# Side-chain changes in a minibinder designed against ArsC

The target was the protein ArsC from Gammaproteobacteria.

Target sequence: MKPLKILYICTHNRCRSVLSEAITNQYAAKQGITNKTEKGDEPKLIAKSAGSSPAGEVHPLTLKYLTEAGYSIQGLTSNSWEDSEYMGDFQPDLLITVCDNAAGETCPIWLGSLPGLTKLHWGMADPSKSTENEEQTKANFEQAITTIEQRVAQLLQVVELPEIERKQALLNLVK

Starting binder sequence: SMSREEMKELAEELLERFLEEVDEDDYSYDAAWDFLRRNGIKNNEIIVFFLQAFAEYKRRRRQ

Folding the sequences together gives this model.
């Protein structure tokens, strides 16, 4: 089974794309879903996130609410997709933009050219946009995490398909 | 590297400095983020311990 490699992008890489990366990398293990091999467990999904104009730091509430939901925050950073040290030789199969077009945000355009790259727009409201009301902020982050977990559950179903069928399956997913 | 207990102690010290430095009317998560940035705090665990202590402090003040 070949892992699905995902690049999540937004403008600042501080909240939604970071939440998506962290949950995508850890949700299966959190649910007890394993892909056991001779070398131990191998991931079904591998994700990175990046921004066109990165903030340089992950939003602190992103870290707080990931921790409270039981996800590790070790190693989470805010990076440019142009940072070759960060990106290394990572070649995604799937690029996902998470900006909220309905709220008037403009998603950055990743101009990279990779054969077989599938592009999806899975926008969501930015839970860090307004944080004055603590109970509302908590609810917004919890909703964002739940949404991402549901999206990751769909990605885990696609990984079970033959590789040749994956692109059409991804294009048919409900965001 | 710092132990979990040492990180909690540092976060509590940072909170004390934040509460002294920032006007009480401006006790917001945005102000907390600006404070952490100004002080070069980049360790994710220390940031979370700070925010948890800040939330607890604000909750106690409402009583």
């Amino acid at each position: 089974m070949k892992p699905l490699k995902i690049l999540y992008i937004c403008t600042h890489n501080r909240c939604r794309s970071v939440l998506s990366e962290a949950i995508t990398n850890q949700y299966a293990a959190k649910q007890g879903i394993t892909n056991k091999t001779e070398k131990g467990d191998e991931p079904k999904l591998i994700a990175k996130s990046a921004g066109s104009s990165p903030a340089g730091e992950v939003h602190p509430l992103t870290l707080k609410y990931l921790t409270e939901a039981g996800y590790s925050i070790q190693g989470l950073t805010s990076n440019s997709w142009e940072d070759s040290e960060y990106m290394g030789d990572f070649q995604p199969d799937l690029l996902i933009t998470v900006c909220d077009n309905a709220a008037g945000e403009t998603c950055p355009i990743w101009l990279g050219s990779l054969p077989g790259l599938t592009k999806l727009h899975w926008g969501m409201a930015d839970p860090s946009k307004s944080t004055e009301n603590e109970e509302q902020t908590k609810a917004n982050f919890e909703q964002a995490i739940t949404t991402i977990e549901q999206r990751v559950a769909q990605l885990l179903q696609v990984v079970e398909l033959p590789e040749i069928e994956r692109k059409q399956a991804l294009l048919n997913l409900v965001k | 590297s710092m132990s979990r207990e040492e990180m909690k102690e540092l976060a509590e010290e940072l909170l004390e400095r934040f509460l002294e430095e920032v006007d009480e009317d401006d006790y917001s998560y945005d102000a907390a983020w600006d404070f952490l940035r100004r002080n070069g705090i980049k360790n994710n665990e220390i940031i979370v311990f700070f925010l948890q202590a800040f939330a607890e402090y604000k909750r106690r003040r409402r009583q």

All structures and effects on binding described here were predicted computationally, and none was measured.

## Trial 1: Position 55

Changing A to D at position 55, in the binder's third helix, was predicted to strengthen binding greatly. The alanine had made no persistent contact, whereas the aspartate formed a salt bridge with target K64. This charge pairing probably outweighed both the nearby negative charge of target E68 and the loss of contact between binder V48 and target K64. The variant became the working design.

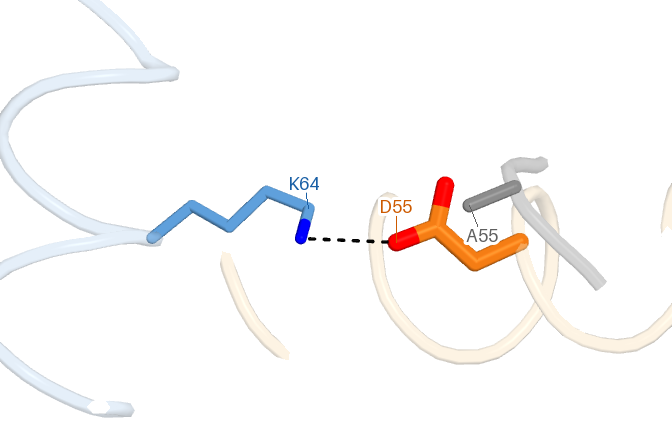
A to D at binder position 55 beside target K64, with the old side chain in gray, the new one in orange and target residues in blue. Only one of the repeated predictions is pictured each time, with dashes for its possible hydrogen bonds; a bond that most other predictions lack is treated as absent in the text.

## Trial 2: Position 44

With N changed to R at position 44, in the third helix, the modelled interaction became much weaker. Both residues lay against target L63 and I73 and hydrogen-bonded to the backbone of L76, but arginine lacked the asparagine's bond to the I73 backbone. Binder I47 and V48 also lost contact with target L63 and I73, respectively, despite gains elsewhere at target K64 and E68. A long, charged side chain may have fitted poorly beside these nonpolar residues. N44 was retained.

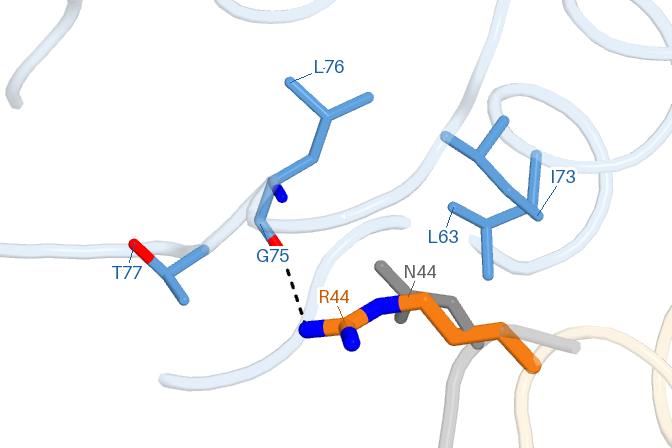
N to R at binder position 44, with target L63, I73, L76 and neighboring residues.

## Trial 3: Position 29

A change of Y to M at position 29, in the binder's second helix, was predicted to be strongly deleterious. The tyrosine had spanned target L61, K64 and E134, while methionine touched only L61. A flexible, nonpolar chain apparently could not replace a broad ring with a polar tip on this mixed surface. The change was discarded.

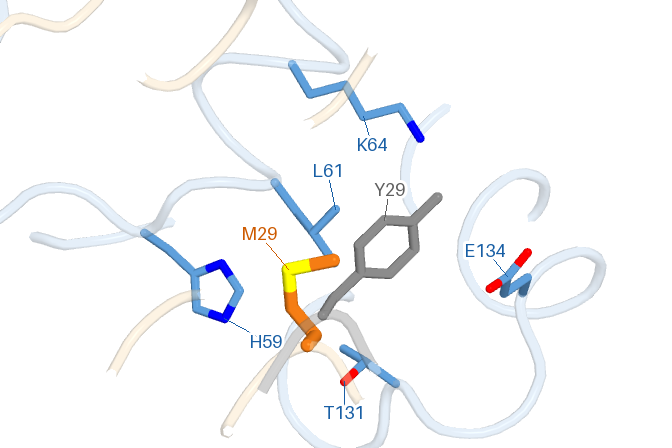
Y to M at binder position 29, with target L61, K64, E134 and nearby residues.

## Trial 4: Positions 45 and 51

Two changes in the third helix, E to I at position 45 and L to Y at position 51, were together predicted to weaken binding sharply. Position 45 stayed peripheral: glutamate had grazed target I73, and isoleucine grazed I73 and Q74. Tyrosine at 51 kept the leucine's contacts with target P60 and K64 and added L61. These contacts did not explain the decline, which could not be assigned to either change. Neither was kept.

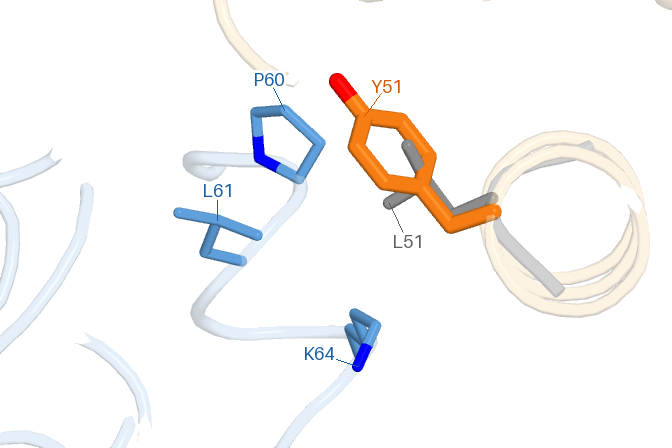
L to Y at binder position 51, with target P60, L61 and K64.

## Trial 5: Position 29

The change of Y to R at position 29 made the modelled interaction far weaker. Arginine still touched target L61, but gave up the tyrosine's contacts with K64 and E134 and brought a positive charge close to K64. Binder L51 also lost contact with that lysine, although V48 regained it. As with methionine, the missing tyrosine contacts were a likely cause, perhaps compounded here by repulsion. The working design kept Y29.

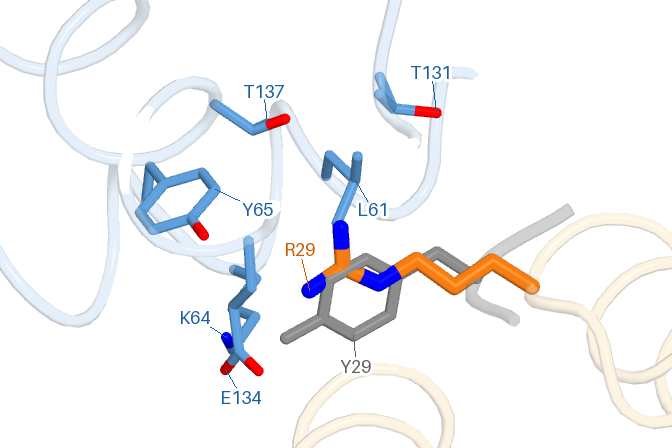
Y to R at binder position 29, among target residues including L61, K64 and E134.

## Trial 6: Positions 33 and 44

Changing W to I at position 33, in the second helix, together with N to Y at position 44 was predicted to be beneficial. The tryptophan had rested against target H59 and P60, whereas isoleucine met P60 and L61, a nonpolar pair suited to an aliphatic side chain. Tyrosine at 44 preserved the contacts with target L63 and I73 and the hydrogen bond to the L76 backbone. It lost the bond to the I73 backbone but also lay against L76.

Elsewhere, binder Y29 gained contact with target T131 and T137, and binder V48 exchanged target I73 for K64. A better overall fit was a plausible explanation, though neither change could be credited alone. Both entered the working design.

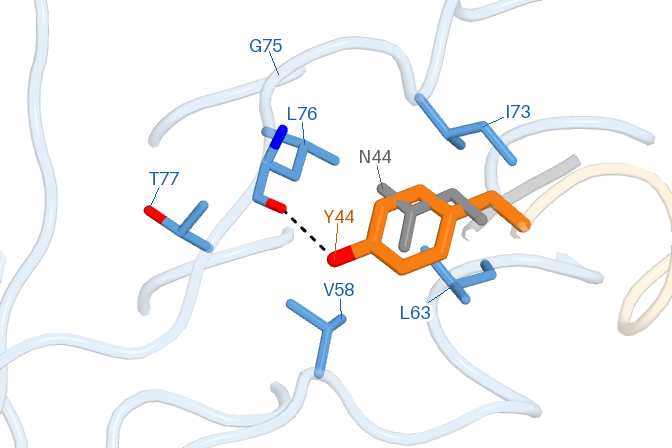
N to Y at binder position 44, with target L63, I73, L76 and surrounding residues.

## Trial 7: Position 45

A large loss of binding was predicted when E was changed to Q at position 45. The glutamate had no lasting contact with the target, yet the variant could not be placed on the target with confidence. The change removed a negative charge while preserving size, so the charge may have mattered indirectly, but the contacts offered no explanation. E45 remained.

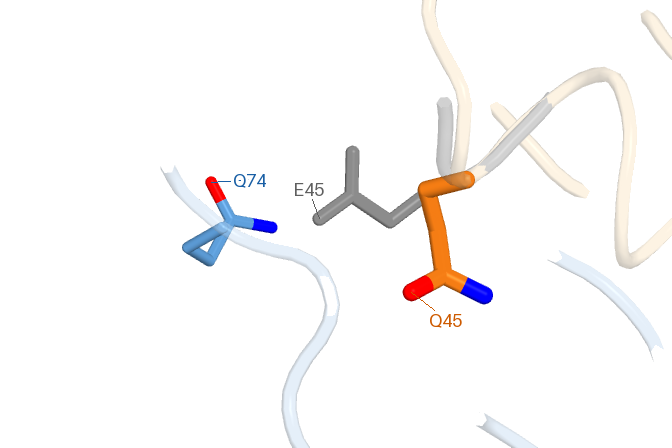
E to Q at binder position 45 near target Q74, with the variant superimposed on the earlier design's pose.

## Trial 8: Position 29

Changing Y to W at position 29 was predicted to weaken binding severely. In the working design, the tyrosine lay against target L61, T131, E134 and T137, whereas the tryptophan variant yielded no reliable binding arrangement. Aromatic character alone was apparently insufficient, perhaps because the larger ring system differed in shape and lacked the hydroxyl. The change was not adopted.

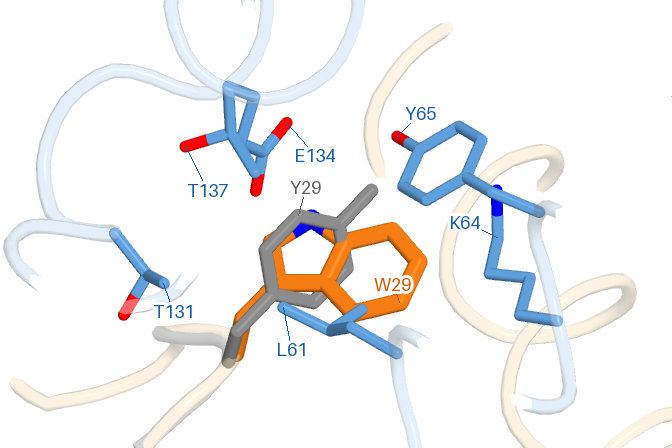
Y to W at binder position 29, overlaid on the earlier design's pose, with target residues including L61, T131, E134 and T137.

## Trial 9: Positions 51 and 55

The combination of L to Y at position 51 and D to N at position 55 was predicted to be highly deleterious. Binder L51 and D55 had both engaged target K64, by side-chain contact and a salt bridge respectively, and L51 had also touched target P60. The variant's placement was uncertain, so its contacts could not be read. Neutral asparagine could not form a salt bridge, and tyrosine may have been too bulky, but the two effects were not separated. Both changes were dropped.

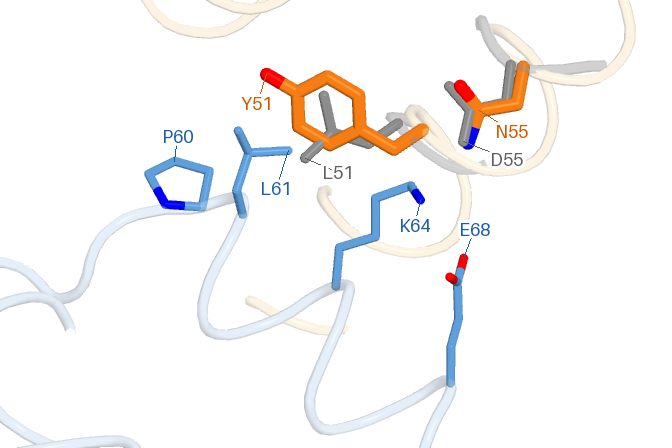
L to Y at binder position 51 and D to N at position 55, overlaid on the earlier design's pose, with target P60, L61, K64 and E68.

## Trial 10: Positions 33 and 47

The modelled interaction weakened greatly with I to L at position 33 and I to V at position 47, in the second and third helices. Both new residues still touched target P60, but position 33 lost target L61 and position 47 lost target L63. A new salt bridge between binder K42 and target E57 did not compensate. Altered branching and a shorter side chain may have loosened the nonpolar fit, although their separate contributions were unknown. Both isoleucines stayed.

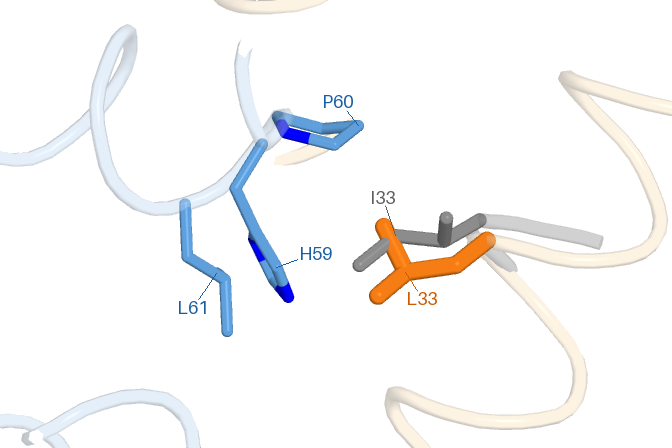
I to L at binder position 33, with target H59, P60 and L61.

## Trial 11: Position 33

A change of I to H at position 33 was predicted to be neutral. Histidine kept the contact with target P60, lost that with L61 and formed a hydrogen bond to E57. Meanwhile, binder D30 lost its hydrogen bond to target T131. The gains and losses appeared to balance, suggesting that this position could take a polar residue that found a partner. The working design retained I33.

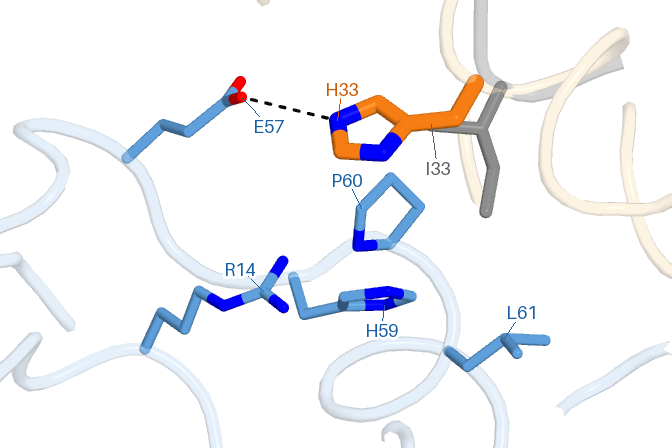
I to H at binder position 33, with target E57, P60, L61 and nearby residues.

## Trial 12: Position 54

Changing F to Y at position 54, in the third helix, was predicted to strengthen binding. Phenylalanine had made no consistent contact with the target, whereas tyrosine lay against target E134 and hydrogen-bonded to it. The added hydroxyl, a suitable donor for a carboxylate, was the likely source of the gain. Y54 was carried into the working design.

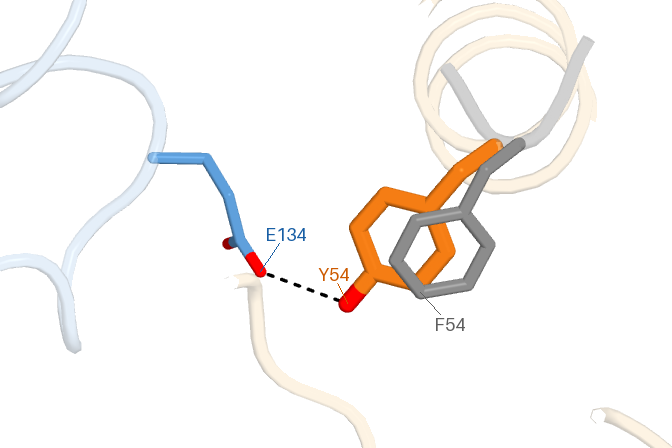
F to Y at binder position 54, beside target E134.

## Trial 13: Positions 42 and 51

Together, K to R at position 42, in a binder loop, and L to M at position 51 were predicted to weaken binding. The lysine had no stable contact, and arginine only brushed target E57. Methionine at 51 kept target K64 but exchanged P60 for L61, while binder Q52 and D55 settled against K64. Losing P60 may have contributed, but the tyrosine variant in trial 4 had kept that contact and also declined, and neither change was tested alone. The working design was unchanged.

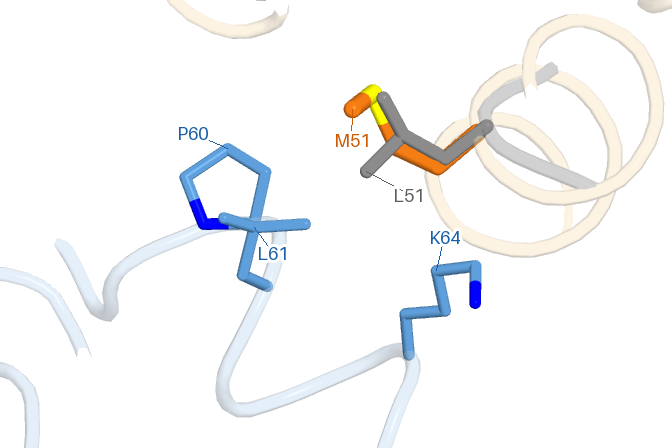
L to M at binder position 51, with target P60, L61 and K64.

## Trial 14: Position 54

With Y changed to K at position 54, the modelled interaction stayed about as strong. A salt bridge to target E134 replaced the tyrosine's hydrogen bond and side-chain contact. Binder K58 gained contact with E134, but the negative charge of binder D55 also came close to it. Either kind of polar partner for E134 therefore seemed adequate at position 54. Tyrosine was kept.

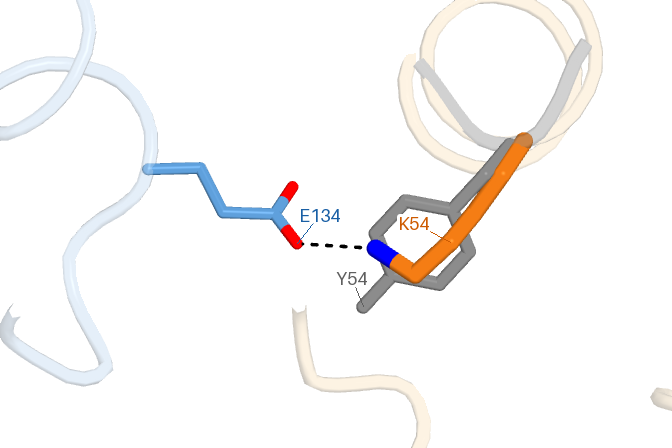
Y to K at binder position 54, beside target E134.

## Trial 15: Position 29

The change of Y to F at position 29 was predicted to be very deleterious. The tyrosine's contacts with target L61, T131, E134 and T137 gave way to a complex that could not be modelled with confidence. Because only the hydroxyl was removed, that group appeared to be important, although no hydrogen bond from it to the target had been identified. Y29 was retained.

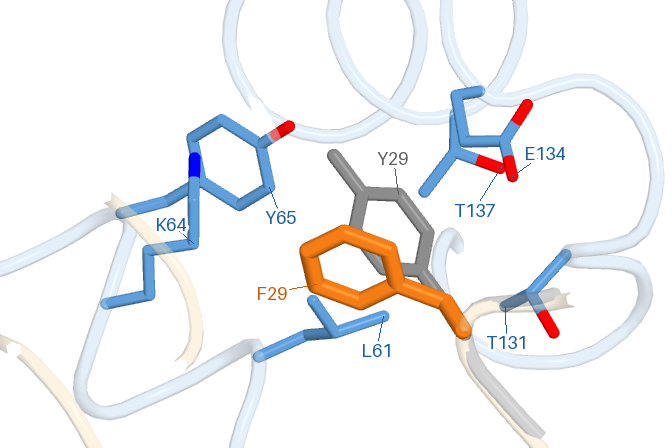
Y to F at binder position 29, superimposed on the earlier design's pose, with target residues including L61, T131, E134 and T137.

## Trial 16: Position 29

Predicted binding fell steeply when Y was changed to I at position 29. No dependable binding arrangement emerged for this variant. Short, branched and nonpolar, isoleucine probably could not reproduce the tyrosine's reach from target L61 to T131, E134 and T137. The change was discarded.

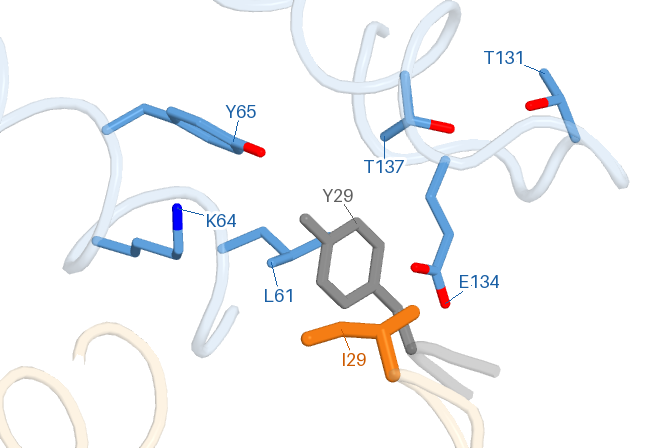
Y to I at binder position 29, among target residues including L61, T131, E134 and T137.

## Trial 17: Positions 34 and 44

Changing D to R at position 34, in the second helix, along with Y to Q at position 44 was predicted to leave binding essentially unchanged. Neither residue at 34 engaged the target consistently. Glutamine at 44 kept the contact with target L63 and the hydrogen bond to the L76 backbone, but no longer lay against I73 or L76. Binder I47 lost target L63, and binder D30 switched its hydrogen bond from target T131 to S130. The ring at 44 thus seemed dispensable, unless the change at 34 masked a cost. Neither change was carried forward.

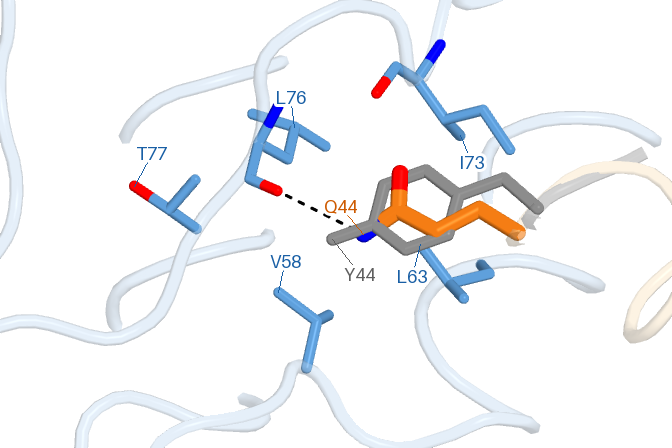
Y to Q at binder position 44, with target L63, I73, L76 and neighboring residues.

## Final design

The best design came from trial 12 and carried W to I at position 33, N to Y at position 44, F to Y at position 54 and A to D at position 55. It was predicted to bind much more strongly than the starting design, and its interface was modelled with confidence.

Final binder sequence: SMSREEMKELAEELLERFLEEVDEDDYSYDAAIDFLRRNGIKNYEIIVFFLQAYDEYKRRRRQ

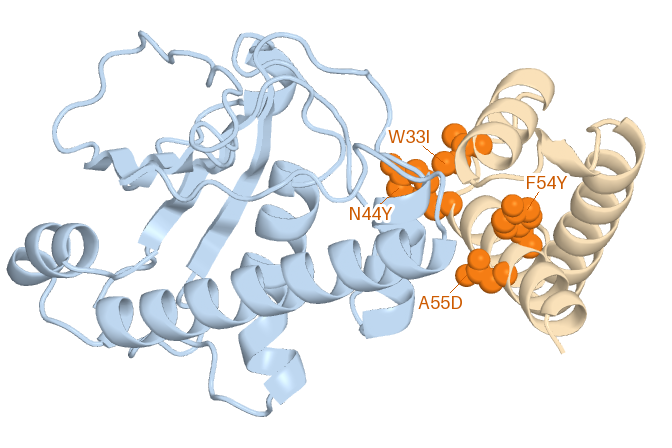
The final complex, with the target in pale blue, the binder in pale orange and side chains that differ from the start as orange spheres.

## What the predictions favored

The predictions favored nonpolar coverage of target P60, L61 and L63, supplied by binder I33, I47, V48 and L51, with polar partners around it. An aspartate at binder position 55, paired with target K64, gave a large predicted gain. Target E134 was best served by a hydrogen-bond donor or positive charge at binder position 54, tyrosine or lysine, alongside the salt bridge from binder K58. Binder D30 and Q52 added hydrogen bonds to target T131 and E68.

Binder position 29 required tyrosine among the residues tried, with M, R, W, F and I all strongly disfavored. Position 44 accommodated the uncharged polar residues N, Y and Q, each bonded to the target L76 backbone, but not arginine, even though it made that bond too. Position 33 accepted histidine as well as isoleucine. The predictions also argued against neutralizing binder E45, for reasons the contacts did not reveal, and against replacing L51 or shortening I47, although those last changes were tested only in combination with others.